# Fitting a nanobody to a helical face of YbaB

How does a binder hold a surface where hydrocarbon and charge sit side by side? At this site on the DNA-binding protein YbaB from Schaalia hyovaginalis, a helix presents isoleucines among aspartates and an arginine, with more acidic residues in a loop beyond it. Covering the nonpolar groups releases water, but any charge covered along with them needs a partner. Our binder is a 113-residue nanobody. All structures and binding effects we discuss come from calculation, with none measured at the bench.

The target sequence is: MTSEAAMAQIRRIEEQVAQANQRADLMKSFQQRVEELRGTATSQRREVSVQVDSGGRLTDVEFTAGFAKLSTQEMADVFLRTLAAARKDAAATARILAIDTFGEDSPVTEQLLAAYERTMPAAPEETGAPPKNRGPILRREL

The starting nanobody is: EVQLVESGGGVVQPGGSLRLSCVASRIILSDNAVAWYRQTPGNQRDWLATILPNGRTLYADSVKGRFTVSRDNAKNTVYLQMNSLRPEDTALYYCRDFDNNYWGQGTLVTVSS

A model of the two together, with the target as the first chain:
């Protein structure tokens, strides 16, 4: 191997290390921003406001007098719908942060969002009714 | 079919201001995340700002504090208010329906002394 060929290979290796370090720094920046992100939602009639963290964990709830006037079934429904909306807001925010960090069309962006969605609890579907996991004795109130 | 139309671009001096508009047909913008991007020749489109259906806004660091995204639901219009413009803000500006992946054709902003 010639001296010039050896030096060229060293430069290529140094470039690859620099690129790997830059990618690692962007990943650290993205992970920190996602850890700090919060999703929020407020119900249509402002009965409840919900905040969740990046994992979809509830971090804050605010109720109004309007919430207290609801039936217990309406309380459950509006809370679960608002929680689902807050989780959707967090997911949308995470997508935007990935685009801001890595670019719109980056395969890294696609890979990170897929990994994030696997670790985040799935938002409940629209939740007008409780889950049907009960035996014949337990019934949903209407 | 669905169209997003940007307007309000033009030539301004450094330090000046412009307000861009994005008007949609056949979709309701308030139901969707709507984003502003910009592009210079030879480069990818850069994300600038997004307004979410709940009204929350997010900004790229490069424009935070200078640009403001807002929405007028009655006019089905999203705005980008750009203040303290700099020569590096010269670009073609696009709005995007982020959820349905529709793009406008862009409006040109030139910041030049």

We number each chain sequentially, without an antibody numbering scheme.

In the starting model, the binder's framework Trp47 lies against target Ile96, Ile99 and Asp100. Binder Thr50 and Leu58, in CDR2, also rest on Ile96, and Phe98, in CDR3, meets both isoleucines. At one end of this patch, binder Asn54 and Arg56 engage target Asp89. At the other, binder Tyr37 hydrogen-bonds to target Glu104, and binder Arg96 forms a salt bridge with that glutamate while sitting near the like charge of target Arg95.

Each design makes one edit to the parent sequence, meaning the best one found up to that point.

## The CDR2 side of the interface

We begin with p.Arg56His, which is predicted to be strongly unfavorable for binding. In the parent sequence, this CDR2 arginine forms a salt bridge with target Asp89 and a hydrogen bond to target Thr93. With histidine, the model finds no reliable placement for the nanobody. Histidine is shorter and mostly uncharged at neutral pH, so it probably lacks both the reach and the charge for this job. We keep arginine.

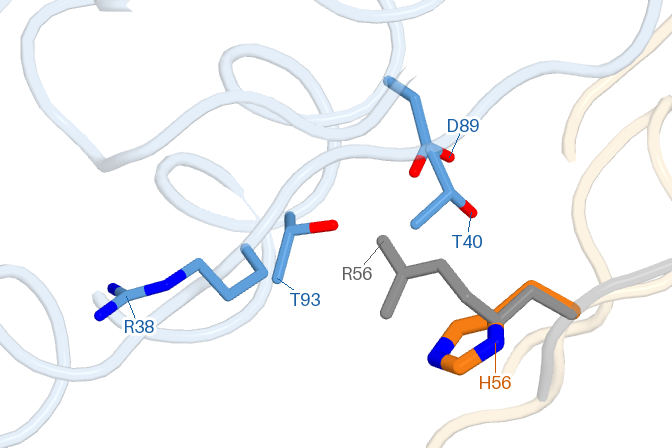
The p.Arg56His variant is laid onto the earlier pose near target Asp89 and Thr93, with the old side chain gray, the new one orange and target residues blue. These views use one predicted model apiece and draw its polar contacts as dashes; the text counts only contacts that most of the models share.

If the edit p.Leu58Val is made, binding to the target is likely to be poorer. Leucine at this CDR2 position rests on target Ile96, and so does valine. The partner is unchanged, but valine is a carbon smaller and branches closer to the backbone, so it may cover the isoleucine less fully. Leucine stays.

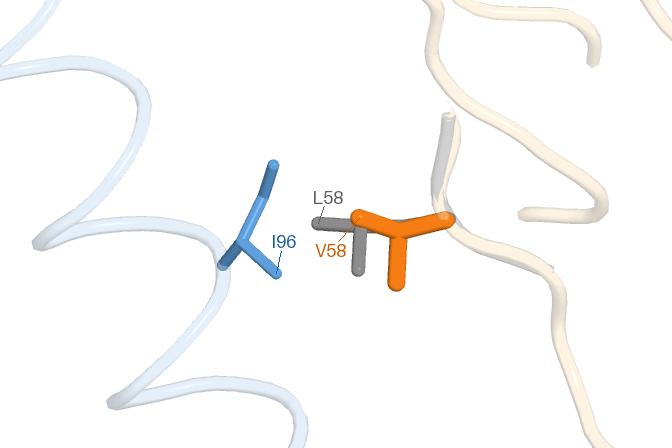
The p.Leu58Val edit is shown beside target Ile96, with the old binder laid onto the new pose.

In the p.Asn54Tyr design, the modelled association is weaker than in the parent sequence. This CDR2 asparagine hydrogen-bonds to target Asp89 and to the backbone of target Thr40, linking the helix to a strand. Tyrosine gives that up and leans on target Ala41 and Ala85. New hydrogen bonds appear elsewhere, from the backbone of binder Asp31 to target Lys88 and from binder Arg56 to the backbone of target Arg38. Apparently these gains do not repay the loss of the amide's bonds, and we leave the edit behind.

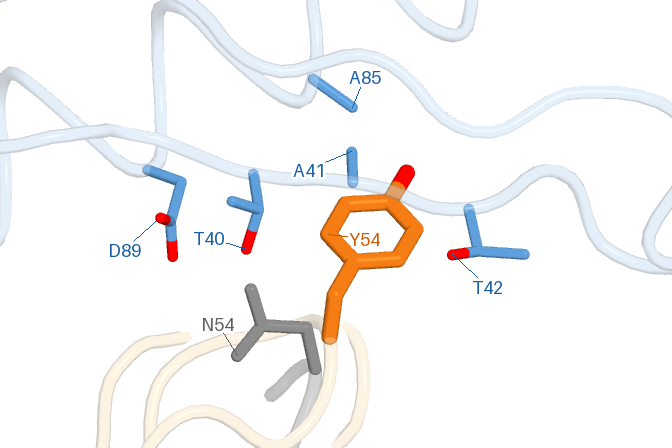
Here is p.Asn54Tyr with target Thr40, Ala41, Ala85 and Asp89.

If p.Leu58Ala is introduced into the binder, we expect binding to weaken sharply. Where leucine lay against target Ile96, only a methyl group remains, and the predicted docking becomes uncertain. Taken with valine, this suggests that the more of this side chain we trim, the more useful packing we lose. The parent sequence stands.

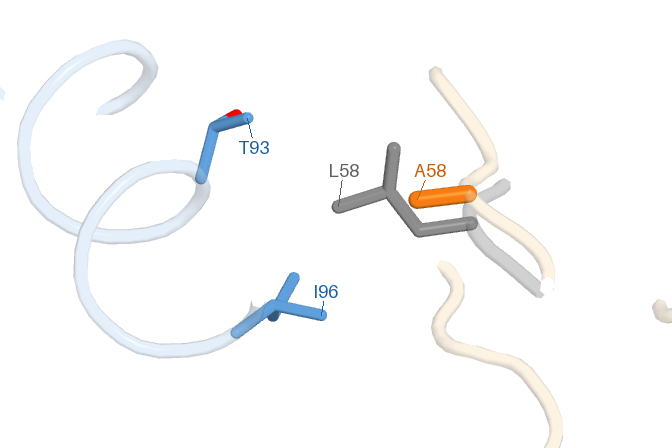
This view shows p.Leu58Ala with target Thr93 and Ile96.

## CDR3 and CDR2 along the helix

For p.Phe98Trp, in CDR3, predicted binding is much lower. Phenylalanine sits against target Ile96 and Ile99, whereas the tryptophan design has no dependable bound arrangement. A larger ring system offers more nonpolar surface, but only helps if it fits. Crowding is a plausible explanation, though we have no trustworthy structure to confirm it, and the edit is dropped.

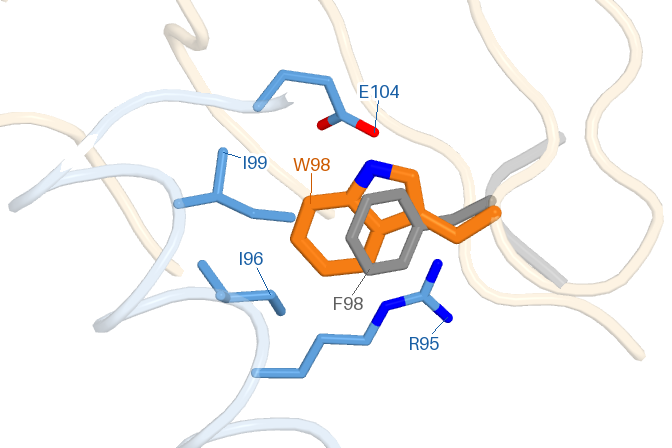
The p.Phe98Trp variant is superimposed on the earlier pose, with target Arg95, Ile96, Ile99 and Glu104.

Back in CDR2, p.Leu52Val is computed to be highly unfavorable for binding. Leucine only grazes target Asp89, Ala92, Thr93 and Ile96, yet with valine the model cannot settle on a complex. Such light contacts hardly explain so large a loss. Perhaps the position needs a side chain that extends farther, or valine's early branch disturbs the loop. We retain leucine.

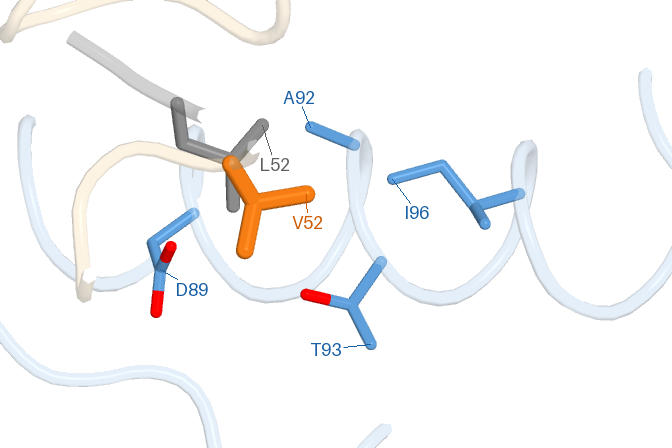
Target Asp89, Ala92, Thr93 and Ile96 are drawn around p.Leu52Val.

With p.Leu58Arg, binding is likely to be far poorer. The leucine that covers target Ile96 becomes a long, charged residue, and no convincing docking emerges. Arginine has some hydrocarbon in its stem, but its guanidinium group needs water or polar partners, which an isoleucine cannot supply. That mismatch probably contributes, and the edit is discarded.

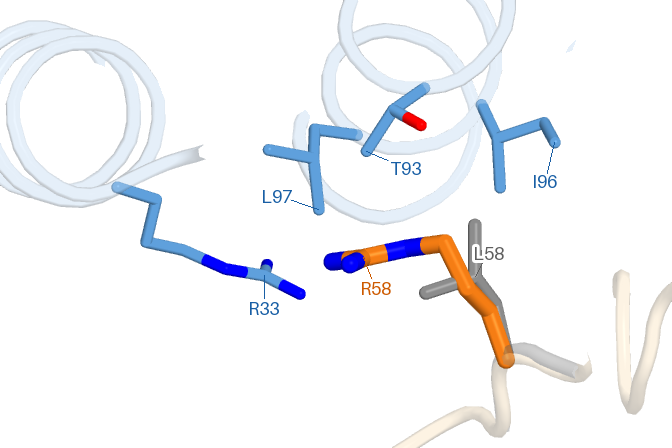
The p.Leu58Arg variant is placed on the earlier pose, alongside target Arg33, Thr93, Ile96 and Leu97.

In the p.Asn54Asp design, the predicted hold on the target is much weaker than in the parent sequence. Asparagine's hydrogen bonds to target Thr40 and Asp89 give way to a complex the model cannot place with confidence. The two side chains have almost the same shape, so charge and hydrogen bonding are the likely causes: aspartate cannot donate as the amide does, and it would bring a negative charge up to Asp89. Asparagine remains.

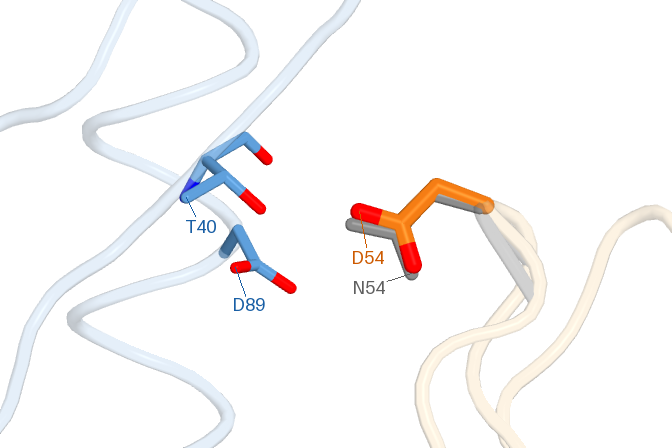
The p.Asn54Asp variant is overlaid on the earlier pose next to target Thr40 and Asp89.

If we introduce p.Phe98Leu into CDR3, binding is expected to improve. Phenylalanine lay on target Ile96 and Ile99. Leucine instead rests against target Arg95, and its backbone hydrogen-bonds to that residue. A smaller, more flexible side chain may let the loop settle against the arginine, which would also fit the loss with bulky tryptophan. This design becomes the parent sequence.

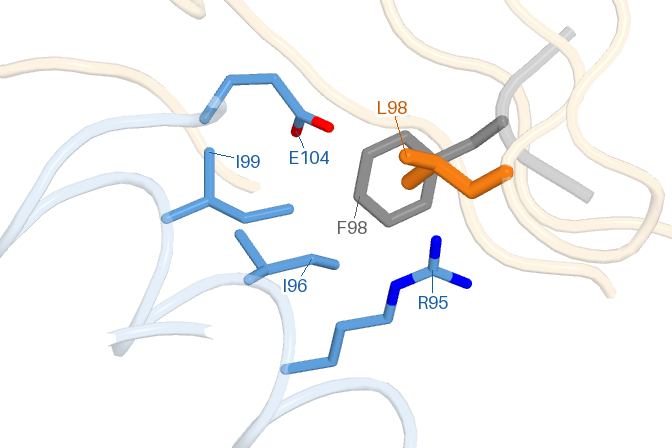
This close-up shows p.Phe98Leu with target Arg95, Ile96, Ile99 and Glu104.

## CDR1 and the neighboring loops

For p.Ala33Val, computed binding is higher. Alanine at this CDR1 position has no consistent contact with the target, while valine just reaches target Ala92 and Ile96. Both are nonpolar, so the added methyl groups may fill a little space at the edge of the patch without burying anything polar. We carry Val33 forward alongside Leu98.

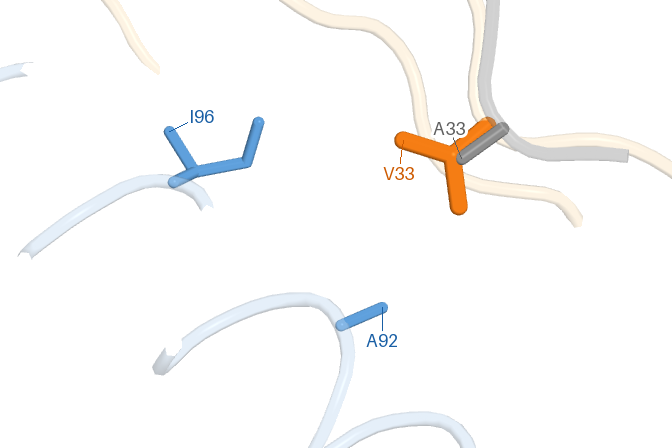
The p.Ala33Val edit appears with target Ala92 and Ile96.

In CDR2, p.Leu52Phe is predicted to be roughly neutral for binding. Leucine now brushes target Asp89, Ala92 and Thr93, and phenylalanine packs more fully, against Ala92, Thr93 and Ile96. There is evidently room for a ring, but the extra contact brings no clear benefit, perhaps because other binder residues already cover Ile96. The parent sequence keeps its leucine.

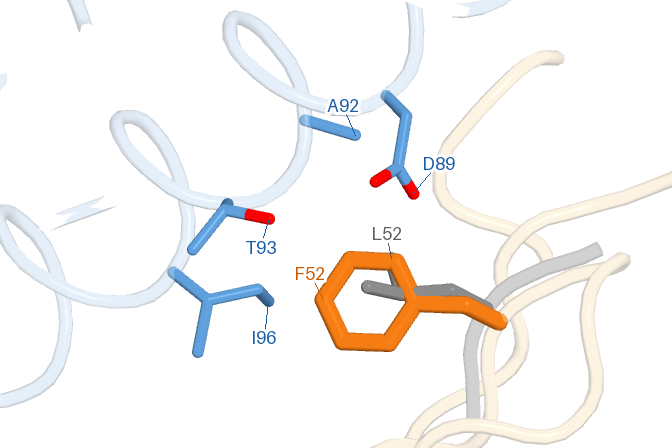
Here p.Leu52Phe is seen with target Asp89, Ala92, Thr93 and Ile96.

If p.Asp99Asn is made in CDR3, binding is likely to be poorer. The binder's aspartate lightly touches target Arg95, and asparagine keeps no regular contact. Although no salt bridge is modelled, opposite charges attract over a distance. The aspartate may also ease the repulsion between target Arg95 and binder Arg96. We keep the acid.

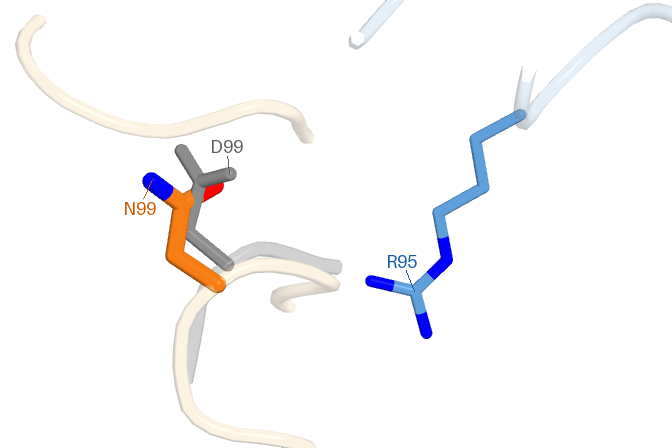
The p.Asp99Asn edit is shown with target Arg95.

In the p.Leu58Tyr design, the modelled interaction is far weaker than in the parent sequence. Leucine at this stage rests on target Thr93 and Ile96. Tyrosine meets the same residues, but the nanobody shifts on the target, suggesting that the ring fits only by displacing the binder. Since smaller, charged and aromatic replacements all lose, leucine's particular size and shape seem to matter, and it stays.

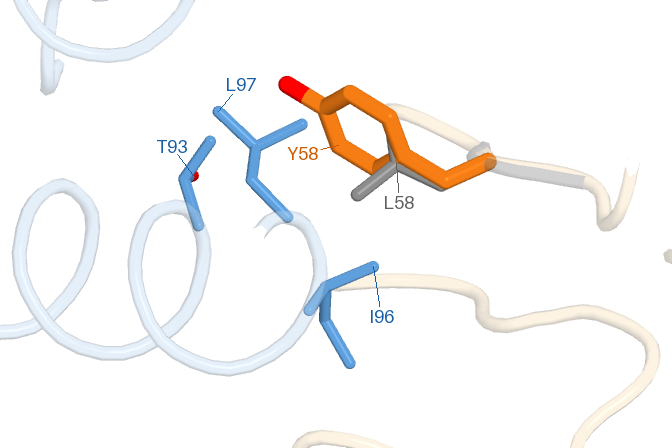
With the old binder laid onto the new pose, p.Leu58Tyr is shown near target Thr93, Ile96 and Leu97.

If p.Asn54His is introduced into CDR2, the prediction is that binding weakens. Histidine lies against target Asp89, but asparagine's hydrogen bonds to that residue and to the target's Thr40 backbone are gone. An imidazole can donate and accept hydrogen bonds, so the difficulty is probably geometric. As with tyrosine, touching the target does not seem to replace a well-placed amide. We set this edit aside.

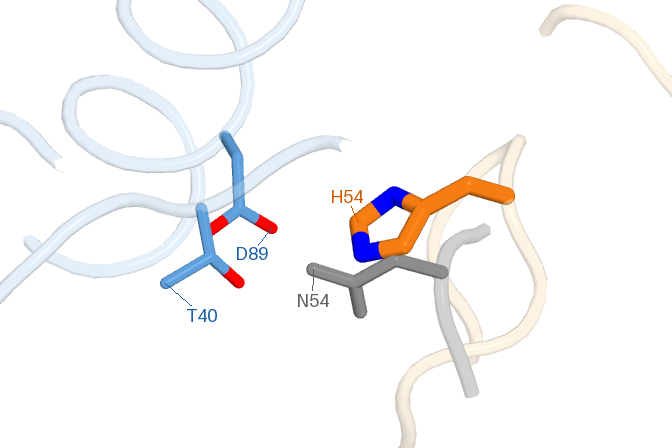
Target Thr40 and Asp89 are drawn with p.Asn54His.

For p.Leu52Pro, predicted binding is much lower. Leucine's light contacts with target Asp89, Ala92 and Thr93 disappear, the nanobody docks differently, and proline merely skims target Asp100. Proline restricts the backbone and lacks its amide hydrogen, so it may reshape CDR2. Like valine, it is also shorter than the leucine and phenylalanine that this position accepts. The edit is not kept.

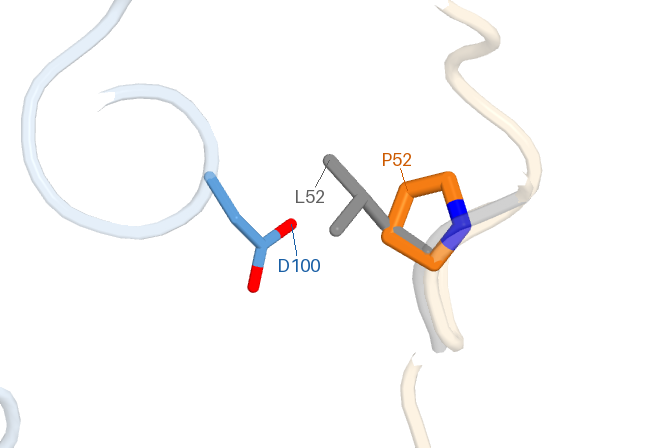
The p.Leu52Pro edit is shown with target Asp100, the old binder superimposed on the new pose.

The CDR3 edit p.Asp99Gly is calculated to be strongly unfavorable for binding. Aspartate sat near target Arg95, whereas glycine faintly touches target Glu36 and Leu97 in a different binding orientation. Glycine removes the charge, as asparagine does, and also loosens the backbone, which may account for the greater loss. Aspartate stays in the parent sequence.

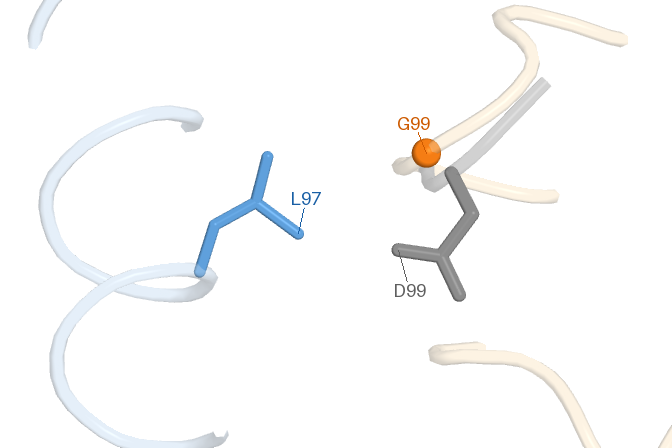
The old binder is laid onto the new pose to show p.Asp99Gly with target Leu97.

## The rim of the binding surface

With p.Pro53Val, in CDR2, binding is likely to be better. Neither proline nor valine makes a persistent contact with the target, but the neighboring binder Leu52 now packs against target Ala92. The effect therefore looks indirect: removing proline's constraint may let the loop seat its neighbor more closely. Val53 joins Val33 and Leu98 in the parent sequence.

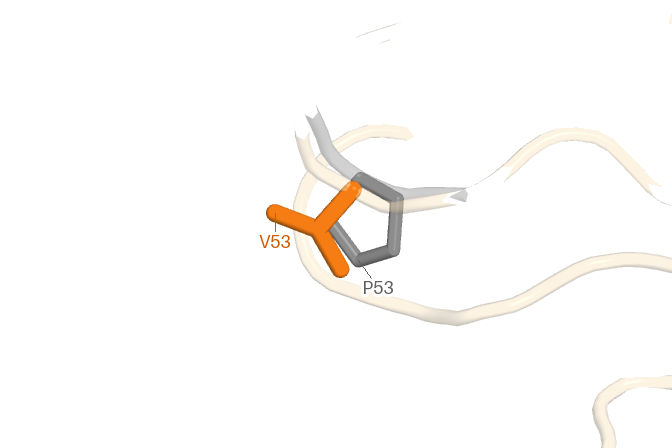
The p.Pro53Val edit is shown with no target residue close enough to draw.

In the p.Asn32Tyr design, predicted binding is about as strong as in the parent sequence. This CDR1 position makes no lasting contact with the target as either asparagine or tyrosine. The added ring apparently finds nothing to pack against, and we keep asparagine.

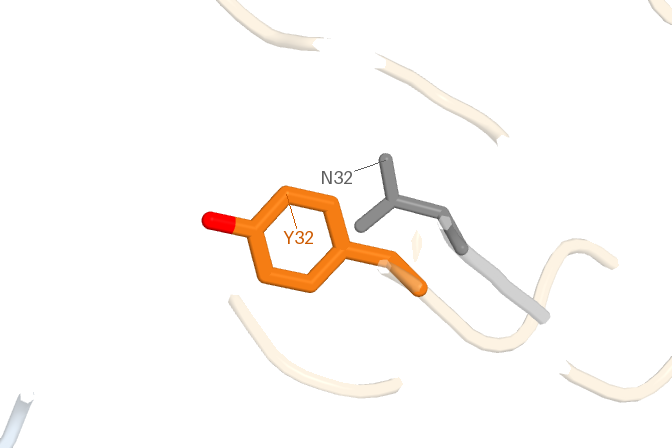
Here is p.Asn32Tyr, with no target residue near enough to appear.

## What this surface asks of a binder

The best design overall carries p.Ala33Val, p.Pro53Val and p.Phe98Leu. It is predicted to bind far better than the starting nanobody, and its interface is modelled with confidence.

Its sequence is: EVQLVESGGGVVQPGGSLRLSCVASRIILSDNVVAWYRQTPGNQRDWLATILVNGRTLYADSVKGRFTVSRDNAKNTVYLQMNSLRPEDTALYYCRDLDNNYWGQGTLVTVSS

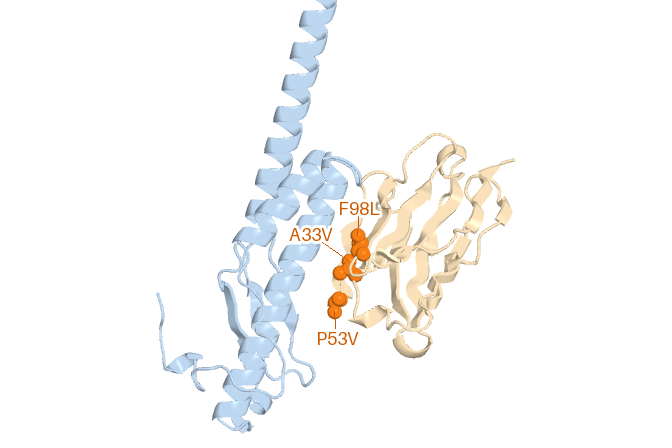
The whole final complex shows the target in pale blue, the binder in pale orange and the side chains that differ from the start as orange spheres.

The predictions favor a closely fitted nonpolar cover for target Ile96, supplied by binder Trp47, Thr50 and Leu58, with leucine preferred to every replacement tried at 58. Around it, they favor valine at binder position 33, leucine or phenylalanine at 52, valine over proline at 53, and leucine over an aromatic ring at 98.

At target Asp89, they favor the binder's long, positive Arg56 together with the neutral amide of Asn54, which also reaches target Thr40. Near target Arg95, they favor a negative charge at binder position 99. At the far end, binder Tyr37 and Arg96 pair with target Glu104, and binder Gln44 rests on target Asp105, although no edit tests these contacts.

The predictions argue against an acid or a ring at binder position 54, histidine at 56, valine or proline at 52, and loss of the charge at 99. They give no general reward for bulk. What they favor is moderately sized aliphatic side chains against the helix, with the polar partners on either side kept in place.